The target is ribonucleoside-diphosphate reductase subunit beta.

Target sequence: MMESSTILQRRALFNEAGDIELHKRRMVGGNTTNLNDFNNMKYPWVSKWYRQAMNNFWIPEEINMSSDVQDYRNLSAIEKTAYDKILSFLIFLDSIQTANLPNIGQYITANEINLCLTIQAFQEAVHSQSYSYMLDTICSPEERNDILYQWKDDEHLLARNKFIGNLYNEFQDDKSVLALLKVAIANYVLEGIYFYSGFMFFYNLGRNNKMPGSVQEIRYINRDENTHLWLFRSIIQELQKEEPQVFTARNVRLFRDMIREGCEQEIKWGDYVIGDQIPGLNRHMVADYIRYLGNLRCENLGFEPLYEGHRVEPESMSWVSQYSNANLIKTDFFEAKSTAYAKSSAMVDDL

Starting minibinder sequence: RRRRRARRGGAVYFEDDDGDAYYLVYLDGKLYYFNGDDDYVYDLGDVDDQLEAIEDMKEKLREHMDEDDEDYKDYMSYLKWLERKLRR

This is the structural model for those sequences.
Amino acid sequence: MMESSTILQRRALFNEAGDIELHKRRMVGGNTTNLNDFNNMKYPWVSKWYRQAMNNFWIPEEINMSSDVQDYRNLSAIEKTAYDKILSFLIFLDSIQTANLPNIGQYITANEINLCLTIQAFQEAVHSQSYSYMLDTICSPEERNDILYQWKDDEHLLARNKFIGNLYNEFQDDKSVLALLKVAIANYVLEGIYFYSGFMFFYNLGRNNKMPGSVQEIRYINRDENTHLWLFRSIIQELQKEEPQVFTARNVRLFRDMIREGCEQEIKWGDYVIGDQIPGLNRHMVADYIRYLGNLRCENLGFEPLYEGHRVEPESMSWVSQYSNANLIKTDFFEAKSTAYAKSSAMVDDL
Amino acid sequence: RRRRRARRGGAVYFEDDDGDAYYLVYLDGKLYYFNGDDDYVYDLGDVDDQLEAIEDMKEKLREHMDEDDEDYKDYMSYLKWLERKLRR
């Protein structure tokens, strides 16, 4: 078992002297051949995850954005400001993901997990393309550039982008087992928390019959992000089984504090971009939902909840899960149902 | 000094004076429990077995760790929380 201070080595592209036996394969610090062997996977959930991710393929330009052109012009000033700032933040999130996932993968010695990370990285590129298609369709070139680079003129957005970027940059210089777990936790928070004020905002537009093309793009993105969240949850869970000595009381406090900080930053963001003036959604609804998610994300890792109460989805927010069609705790990956607006029936039907 | 702070806890891991390791974590309805004295990992799905393992881990904590230790407090808090969760 590796100590938390142990420095990881980059995995070889091909390790001719590597172990073939499945029980010797490890998430980190393993000595495997790095050959892809789909018939011999240590982690039994990988093949279903990989297949589901492949079946989630979608093309952003096939979504009809025609109604959104006029809807965008008809948004109130507050709604338009929120749309632009939220989209600018989401563009940052998927941009940093395409840059960071390969860095993590270089230190994952279970090659079937690297196959999953490769699919995730592809999907993050599709999400970035989706935002470009949305902006090209509804915005002038000047408006598009203003949204894309809004952090140049918005100190709150810049500070948030830098905060998140700094969490990922720590792994550039520190290749310890603990540093890998910290970047995995940071990514888990990104997938499971940071997207959700944005998702709530878009789904609120959708339930008010606004921006249906944008809402549909976000639903497909959310579907992919649910599988990415599930992947990182599973990676962290496997590390808890393989490297339990890293999950000391001190380090668990650190990981819980990282999730709490992510929630508090997202609550502040929701307060800033959503406020009290958007019909159907306000800062208090966002805060309650994010606290609920924070507790859920902790429990999924075997940690105590962060916030007293907040153990169930707020009743006033039941429409969020209907749009996202995601219940990662209560639904097996293959038991999700398409009962509302989502293509979650494709997940069940294809698996 | 008394403070109100968020609960701290999750996964129990510690070593005794002989270097034997003990750990317990609850993930997706299963309890993974290593008792160094028994030298193997329990993978427990049945709630009664899970509650028994939690009580055994509490006893190991009392035996091998000071009650004043912050880690002891966090581990005991986690185990009590998990026990309550499972008894529902």
């Amino acid at each position: 078992m590796m100590e938390s201070s142990t420095i990881l080595q980059r995995r070889a592209l091909f390790n001719e002297a590597g172990d073939i036996e499945l029980h010797k394969r490890r998430m980190v610090g393993g000595n495997t051949t790095n050959l892809n062997d789909f018939n011999n996977m240590k982690y039994p959930w990988v093949s279903k995850w990989y297949r589901q991710a492949m079946n989630n393929f979608w093309i952003p330009e096939e979504i009809n954005m025609s109604s959104d052109v006029q809807d965008y012009r008809n948004l109130s000033a507050i709604e338009k400001t929120a749309y632009d700032k939220i989209l600018s933040f989401l563009i940052f999130l998927d941009s940093i993901q395409t840059a960071n996932l390969p860095n993590i993968g270089q230190y994952i010695t279970a090659n079937e997990i690297n196959l999953c990370l490769t699919i995730q990285a592809f999907q993050e590129a599709v999400h970035s393309q989706s935002y470009s298609y949305m902006l090209d369709t509804i915005c002038s070139p000047e408006e598009r550039n203003d949204i894309l680079y809004q952090w140049k003129d918005d100190e709150h957005l810049l500070a948030r982008n830098k905060f998140i970027g700094n969490l990922y940059n720590e792994f550039q210089d520190d290749k310890s087992v603990l540093a890998l777990l910290k970047v995995a936790i940071a990514n888990y928070v990104l997938e499971g928390i940071y997207f959700y004020s944005g998702f709530m905002f878009f789904y609120n537009l959708g339930r008010n019959n606004k921006m249906p093309g944008s809402v549909q793009e976000i639903r497909y993105i959310n579907r992919d992000e649910n599988t990415h969240l599930w992947l990182f949850r599973s990676i962290i869970q496997e590390l808890q089984k393989e490297e339990p000595q890293v999950f000391t009381a001190r380090n668990v406090r650190l990981f819980r504090d990282m999730i709490r900080e992510g929630c508090e930053q997202e609550i502040k963001w929701g307060d800033y971009v959503i406020g009290d003036q958007i019909p159907g959604l306000n800062r208090h609804m966002v805060a309650d939902y994010i606290r609920y998610l924070g507790n859920l994300r902790c429990e999924n890792l075997g940690f105590e909840p962060l916030y007293e109460g907040h153990r169930v989805e707020p009743e006033s927010m039941s429409w969020v899960s209907q749009y996202s069609n995601a219940n990662l705790i209560k639904t097996d990956f293959f038991e999700a149902k398409s009962t509302a607006y989502a293509k979650s029936s494709a997940m069940v039907d294809d698996l | 000094r008394r403070r109100r702070r968020a609960r701290r806890g999750g996964a129990v891991y510690f070593e005794d004076d002989d270097g034997d390791a003990y750990y317990l974590v609850y993930l997706d309805g299963k309890l993974y429990y290593f008792n160094g004295d028994d030298d193997y990992v329990y993978d427990l799905g049945d709630v009664d077995d899970q509650l028994e393992a939690i009580e055994d881990m509490k006893e190991k904590l009392r035996e091998h760790m000071d009650e004043d230790d912050e880690d002891y407090k966090d581990y005991m808090s986690y185990l009590k929380w998990l026990e309550r969760k499972l008894r529902r």

All structures here are computed, so every effect on binding is a prediction rather than a measurement.

What happens when the starting binder, the first baseline, takes Gly9Gln, Tyr75Thr and Tyr78Ile together?

Prediction: The candidate underperforms badly in silico, with no reliable binding pose. In the baseline, loop residue Gly9 makes a backbone-to-backbone hydrogen bond with the target's Glu304. Tyr75 and Tyr78, on the binder's second helix, hydrogen-bond to the target backbone at Ala249 and Gly302 and rest against Ala249 and Glu304, respectively. Shorter side chains probably cannot reach as far, but the loss cannot be assigned to any one edit.

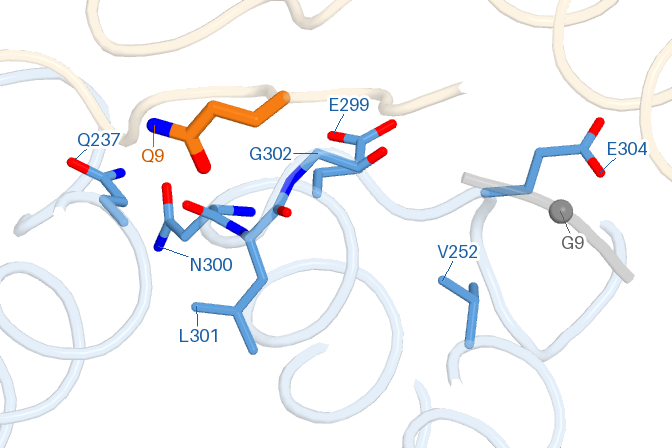
Gly9Gln near the target's Val252, Gly302 and Glu304, with the old side chain in gray, the new in orange and target residues in blue. Dashes in these pictures mark polar contacts in a single prediction; a bond that most other predictions lack is treated as absent in the text.

What does Asp71Pro do in the binder's second helix?

Prediction: Predicted affinity is lower, and Asp71 stays. The aspartate lies against the target's Ala249 and forms a salt bridge with Arg253, whereas proline only grazes Ala249. The binder's Lys85 also moves away from the like-charged target residue Arg311, but that does not compensate. Losing the salt bridge is the likely cost, and proline may strain the helix too.

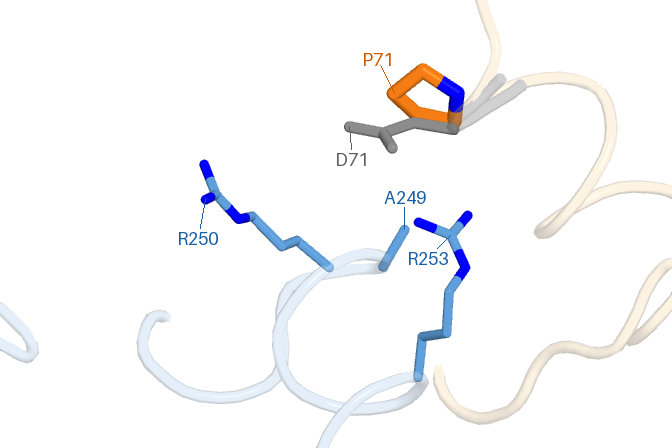
Asp71Pro with the target's Ala249, Arg250 and Arg253.

How does Gly9Phe fare on its own?

Prediction: It is predicted to be severely damaging, and is dropped. No trustworthy pose remains to show the binder's backbone bond to the target's Glu304. Glycine lets a loop approach closely and bend in ways other residues resist, so a phenyl ring may demand too much room or an unsuitable backbone shape.

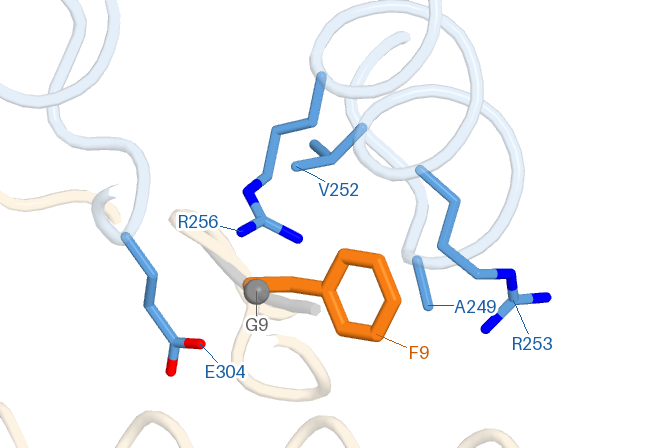
Gly9Phe with the target's Val252, Arg253, Arg256 and Glu304.

What comes of combining Arg7Met, Tyr13Asp and Asp28Glu?

Prediction: Predicted affinity falls steeply, the complex becomes uncertain, and the baseline stands. In the binder's loops, Arg7 has a backbone hydrogen bond to the target's Arg256 and leans on Glu304, while Asp28 forms a salt bridge with Arg233 and a hydrogen bond with Gln237. Tyr13, on the first strand, covers the target's Pro244 and Gln245. Replacing that ring with a small charged group could be costly, as could lengthening Asp28, but this candidate does not separate the effects.

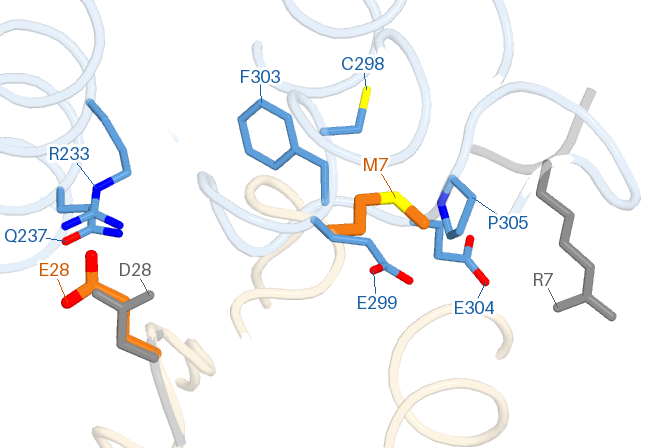
Asp28Glu and Arg7Met with target residues including Arg233, Gln237 and Glu304.

What is the effect of Leu27Phe on the binder's second strand?

Prediction: This candidate underperforms by a wide margin in silico and is set aside. Leu27 nestles against the target's Gln237 and Leu301, while the phenylalanine version has no dependable pose. Both side chains are hydrophobic, which suggests that the site is sensitive to size and shape.

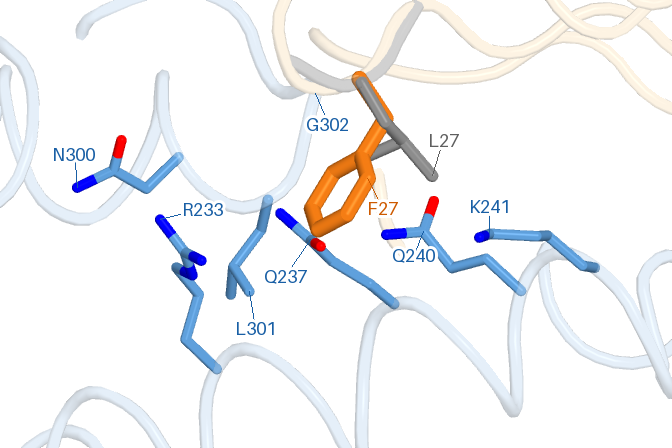
Leu27Phe with the target's Gln237, Gln240, Lys241 and Leu301.

What follows from Arg4Glu, in the loop at the binder's N-terminus?

Prediction: The edit is predicted to be advantageous and enters the baseline. Neither arginine nor glutamate holds a steady target contact here. Elsewhere, the binder's Leu27 gains packing against the target's Gln240, and Tyr78 gains a backbone hydrogen bond to Glu304. Contacts offer no direct explanation, though making an arginine-rich tail less positive may suit a target face that is itself rich in arginine.

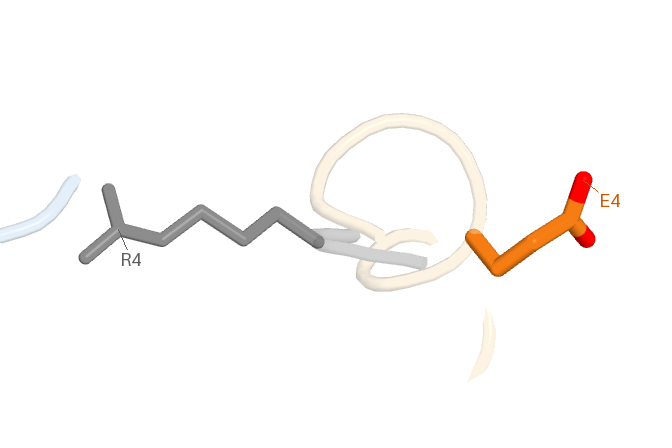
Arg4Glu, with no target residue near enough to be drawn.

How does the binder respond to Tyr13Phe?

Prediction: Predicted affinity is much lower, so the baseline keeps its tyrosine. Tyr13 sits against the target's Pro244 and Gln245, and removing just its hydroxyl leaves no credible pose. That hydroxyl has no evident hydrogen bond to the target, so the contacts do not explain the size of the loss.

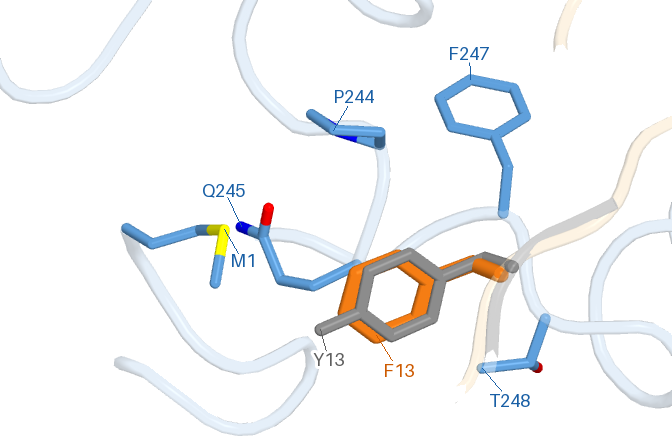
Tyr13Phe with the target's Pro244, Gln245 and Thr248.

What happens when Tyr13Phe comes with Ala21Val and Phe34Ile?

Prediction: The combination outperforms the baseline in silico, and all three edits carry forward. Phe13 keeps the packing on the target's Pro244 and Gln245 and extends it to Thr248. On the second strand, Val21 reaches the target's Met1, where alanine had no steady contact. On the third, Ile34 brushes Pro244, where phenylalanine likewise had none. The binder's Tyr78 loses its backbone bond to Glu304.

These nonpolar side chains may fit the patch better as a set. No single edit can take the credit, and the effect of Phe13 evidently depends on its companions.

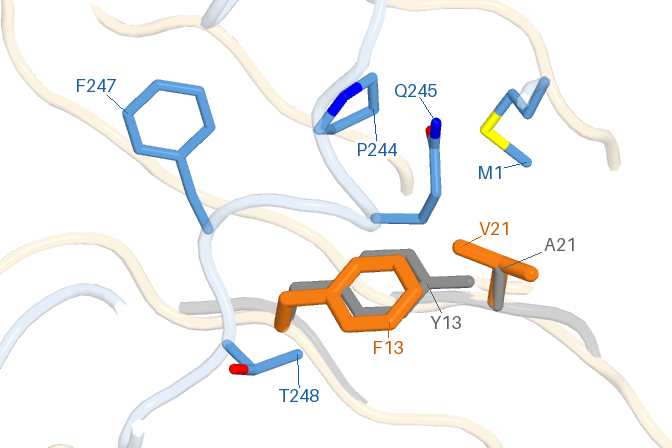
Tyr13Phe and Ala21Val with the target's Met1, Pro244, Gln245 and Thr248.

What does Leu27Thr do to this baseline?

Prediction: It is predicted to be highly damaging and is not kept. The binder's Leu27 now contacts the target's Gln237, Gln240, Lys241 and Leu301, and with threonine no convincing complex forms. A shorter, more polar side chain probably fills the site poorly. Taken with Leu27Phe, this points to a need for something close to leucine's shape.

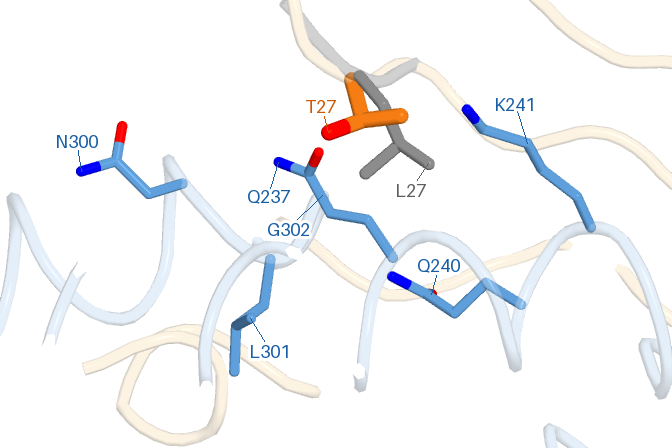
Leu27Thr with the target's Gln237, Gln240, Lys241 and Leu301.

What about Tyr32Thr on the binder's third strand?

Prediction: The candidate falls far below the baseline in silico, without a well-defined pose, so Tyr32 remains. The tyrosine lies against the target's Lys241. An aromatic ring offers a broad surface for lysine's long side chain, and threonine is probably too small to replace it.

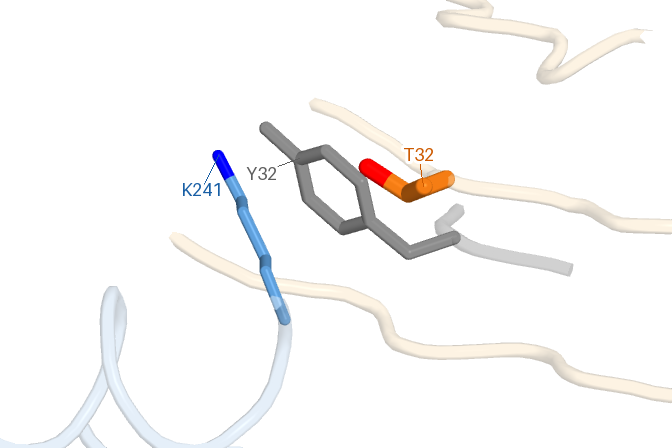
Tyr32Thr with the target's Lys241.

How does Arg8Glu play out in the N-terminal loop?

Prediction: Predicted affinity is higher, and this candidate becomes the baseline. Arg8 offered a backbone hydrogen bond to the target's Arg256. Glu8 instead forms salt bridges with Arg256 and Arg260 and packs against Arg253, while the binder's Tyr78 gains packing on Glu304. Placing an acid beside this arginine cluster plausibly outweighs repulsion from the target's nearby Asp257.

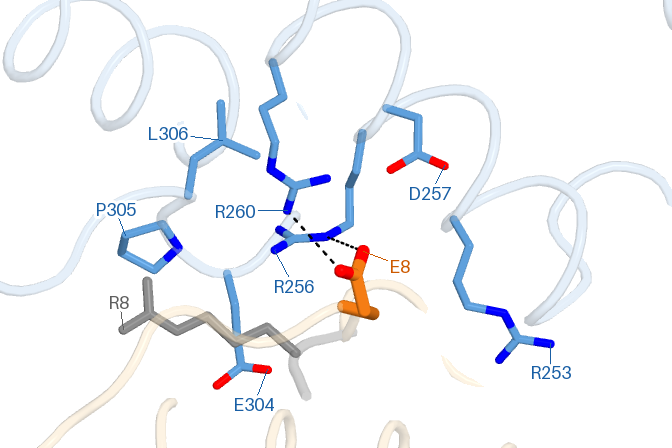
Arg8Glu with the target's Arg253, Arg256, Asp257 and Arg260.

What results from Glu8Gln, Gly9Glu and Leu27Trp together?

Prediction: The trio is predicted to be very damaging and is discarded. The binder shifts position. Neutral Gln8 has no steady target contact, giving up the salt bridges, and Glu9 loses the backbone bonding to the target's Glu304 and sits near its like-charged Glu3. Trp27 hydrogen-bonds to the backbone of Gln237 and packs on Gln237 and Lys241, but no longer on Leu301.

The binder's Phe13 also leaves Pro244 and Gln245. New contacts, such as a salt bridge from the binder's Asp71 to the target's Arg250, do not make up the loss, and any of the edits could contribute to it.

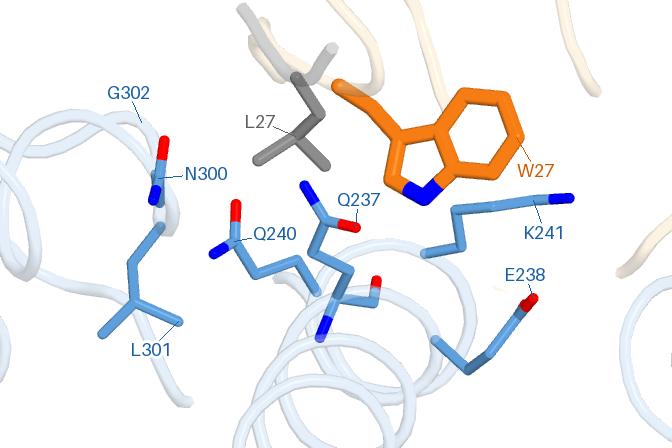
Leu27Trp with the target's Gln237, Gln240, Lys241 and Leu301.

How do Gly9Asn, Gly10Thr and Ser77Pro fare as a group?

Prediction: They underperform heavily in silico, yield no reliable pose and are left behind. In the baseline, Gly9 bonds through its backbone to the target's Glu304, and Gly10 skims Val252 and the stretch from Gly302 to Glu304. Ser77, on the second helix, also hydrogen-bonds to Glu304. Added side chains may crowd the loop, and proline removes a hydroxyl and may distort the helix, but their shares of the loss are unknown.

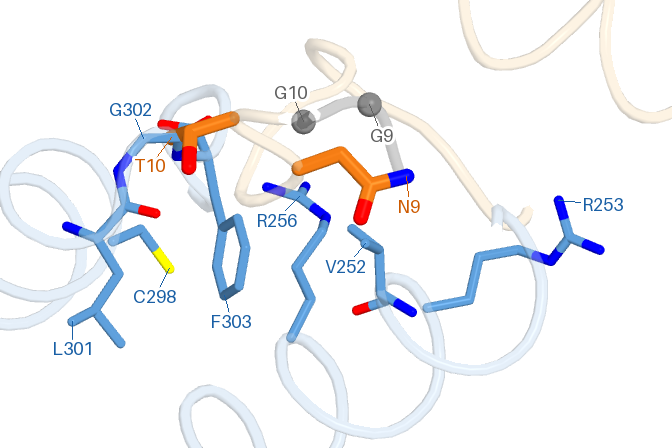
Gly9Asn and Gly10Thr with target residues including Val252, Arg256, Gly302 and Phe303.

What does Ile34Val change on the third strand?

Prediction: Predicted affinity drops sharply, and Ile34 is retained. Isoleucine only just reaches the target's Pro244, whereas valine packs on Lys241 in a shifted pose. The binder's Tyr23 and Tyr26 find new contacts, but Glu8 loses its packing on Arg253 and its salt bridge to Arg260. Isoleucine's extra carbon may help position the binder's sheet, which would matter more than its light target contact suggests.

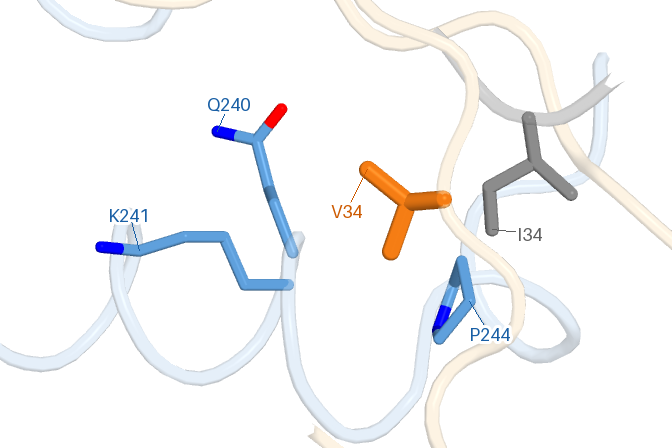
Ile34Val with the target's Gln240, Lys241 and Pro244.

What is the outcome of Val21Ser on the second strand?

Prediction: This edit is predicted to do major damage and is not adopted. Val21 packs against the target's Met1, and the serine version cannot be placed with confidence. A small polar group is probably a poorer partner for methionine, and it may support the strand less well. Earlier baselines did dock with alanine here, so the need for valine may depend on its surroundings.

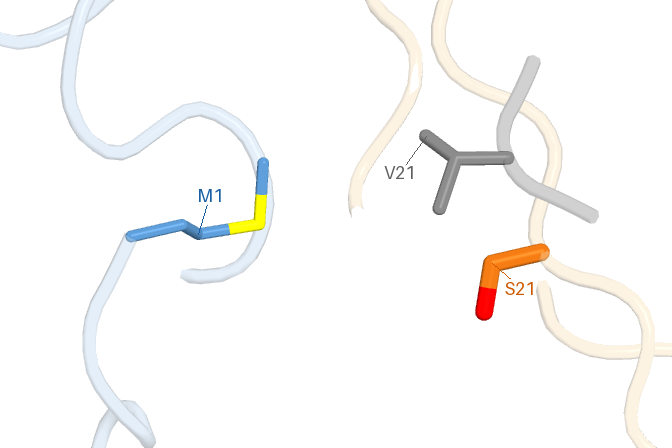
Val21Ser with the target's Met1.

How does Tyr23Val, on the same strand, compare with the baseline?

Prediction: It underperforms greatly in silico, with no dependable pose, and the baseline is unchanged. The binder's Tyr23 rests on the target's Gln240 and Pro244 and hydrogen-bonds to the backbone of Gln240. Valine has neither the broad ring nor the hydroxyl, so it probably loses both roles.

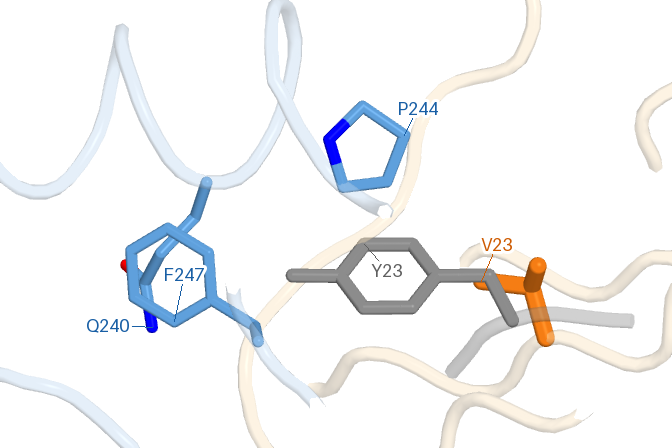
Tyr23Val with the target's Gln240, Pro244 and Phe247.

What happens with Glu70Lys in the binder's second helix?

Prediction: Predicted affinity is far lower, no credible pose emerges, and Glu70 stays. The glutamate makes only glancing contact with the target's Arg253, but the binder's neighboring Asp71 and Asp74 form salt bridges with that arginine. A lysine may repel it and weaken the pull of this acidic patch.

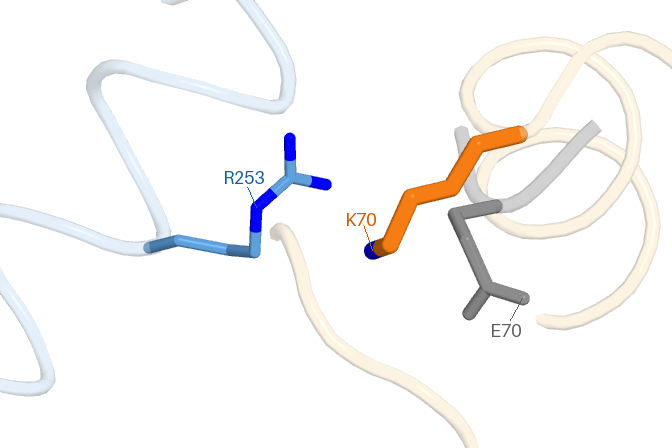
Glu70Lys with the target's Arg253.

The best design overall carries Arg4Glu, Arg8Glu, Tyr13Phe, Ala21Val and Phe34Ile. Its predicted affinity is much higher than the starting binder's, and its interface is modeled with confidence.

Final sequence: RRRERAREGGAVFFEDDDGDVYYLVYLDGKLYYINGDDDYVYDLGDVDDQLEAIEDMKEKLREHMDEDDEDYKDYMSYLKWLERKLRR

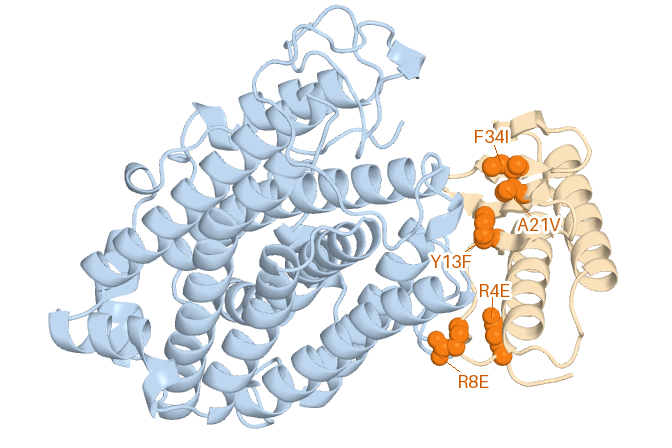
The final complex, with the target in pale blue, the binder in pale orange and side chains that differ from the start as orange spheres.

What does this target want from a binder?

The predictions favor acids facing the target's arginines: Glu8 at Arg256 and Arg260, Asp71 and Asp74 at Arg253 with Glu70 nearby, and Asp28 at Arg233. They also favor glutamate over arginine at binder position 4.

On the binder's sheet, they favor closely fitted side chains: Leu27 against the target's Gln237 and Leu301, Tyr23 on Gln240 and Pro244, and Tyr32 on Lys241. Phe13, Val21 and Ile34 are favored as a set around the target's Pro244 and Met1.

The modeled interface also keeps Gly9's backbone against the target's Glu304, with Gly10 beside it. From the binder's second helix, Tyr75 and Tyr78 bond to the target backbone, Ser77 bonds to Glu304, Trp81 packs near Pro305 and Lys85 pairs with Glu299, although none of these helix residues is tested alone.

The predictions argue against adding bulk at Gly9, resizing Leu27, shrinking Val21, Tyr23, Tyr32 or Ile34, replacing Asp71 with proline, and bringing positive charge toward the target's Arg253.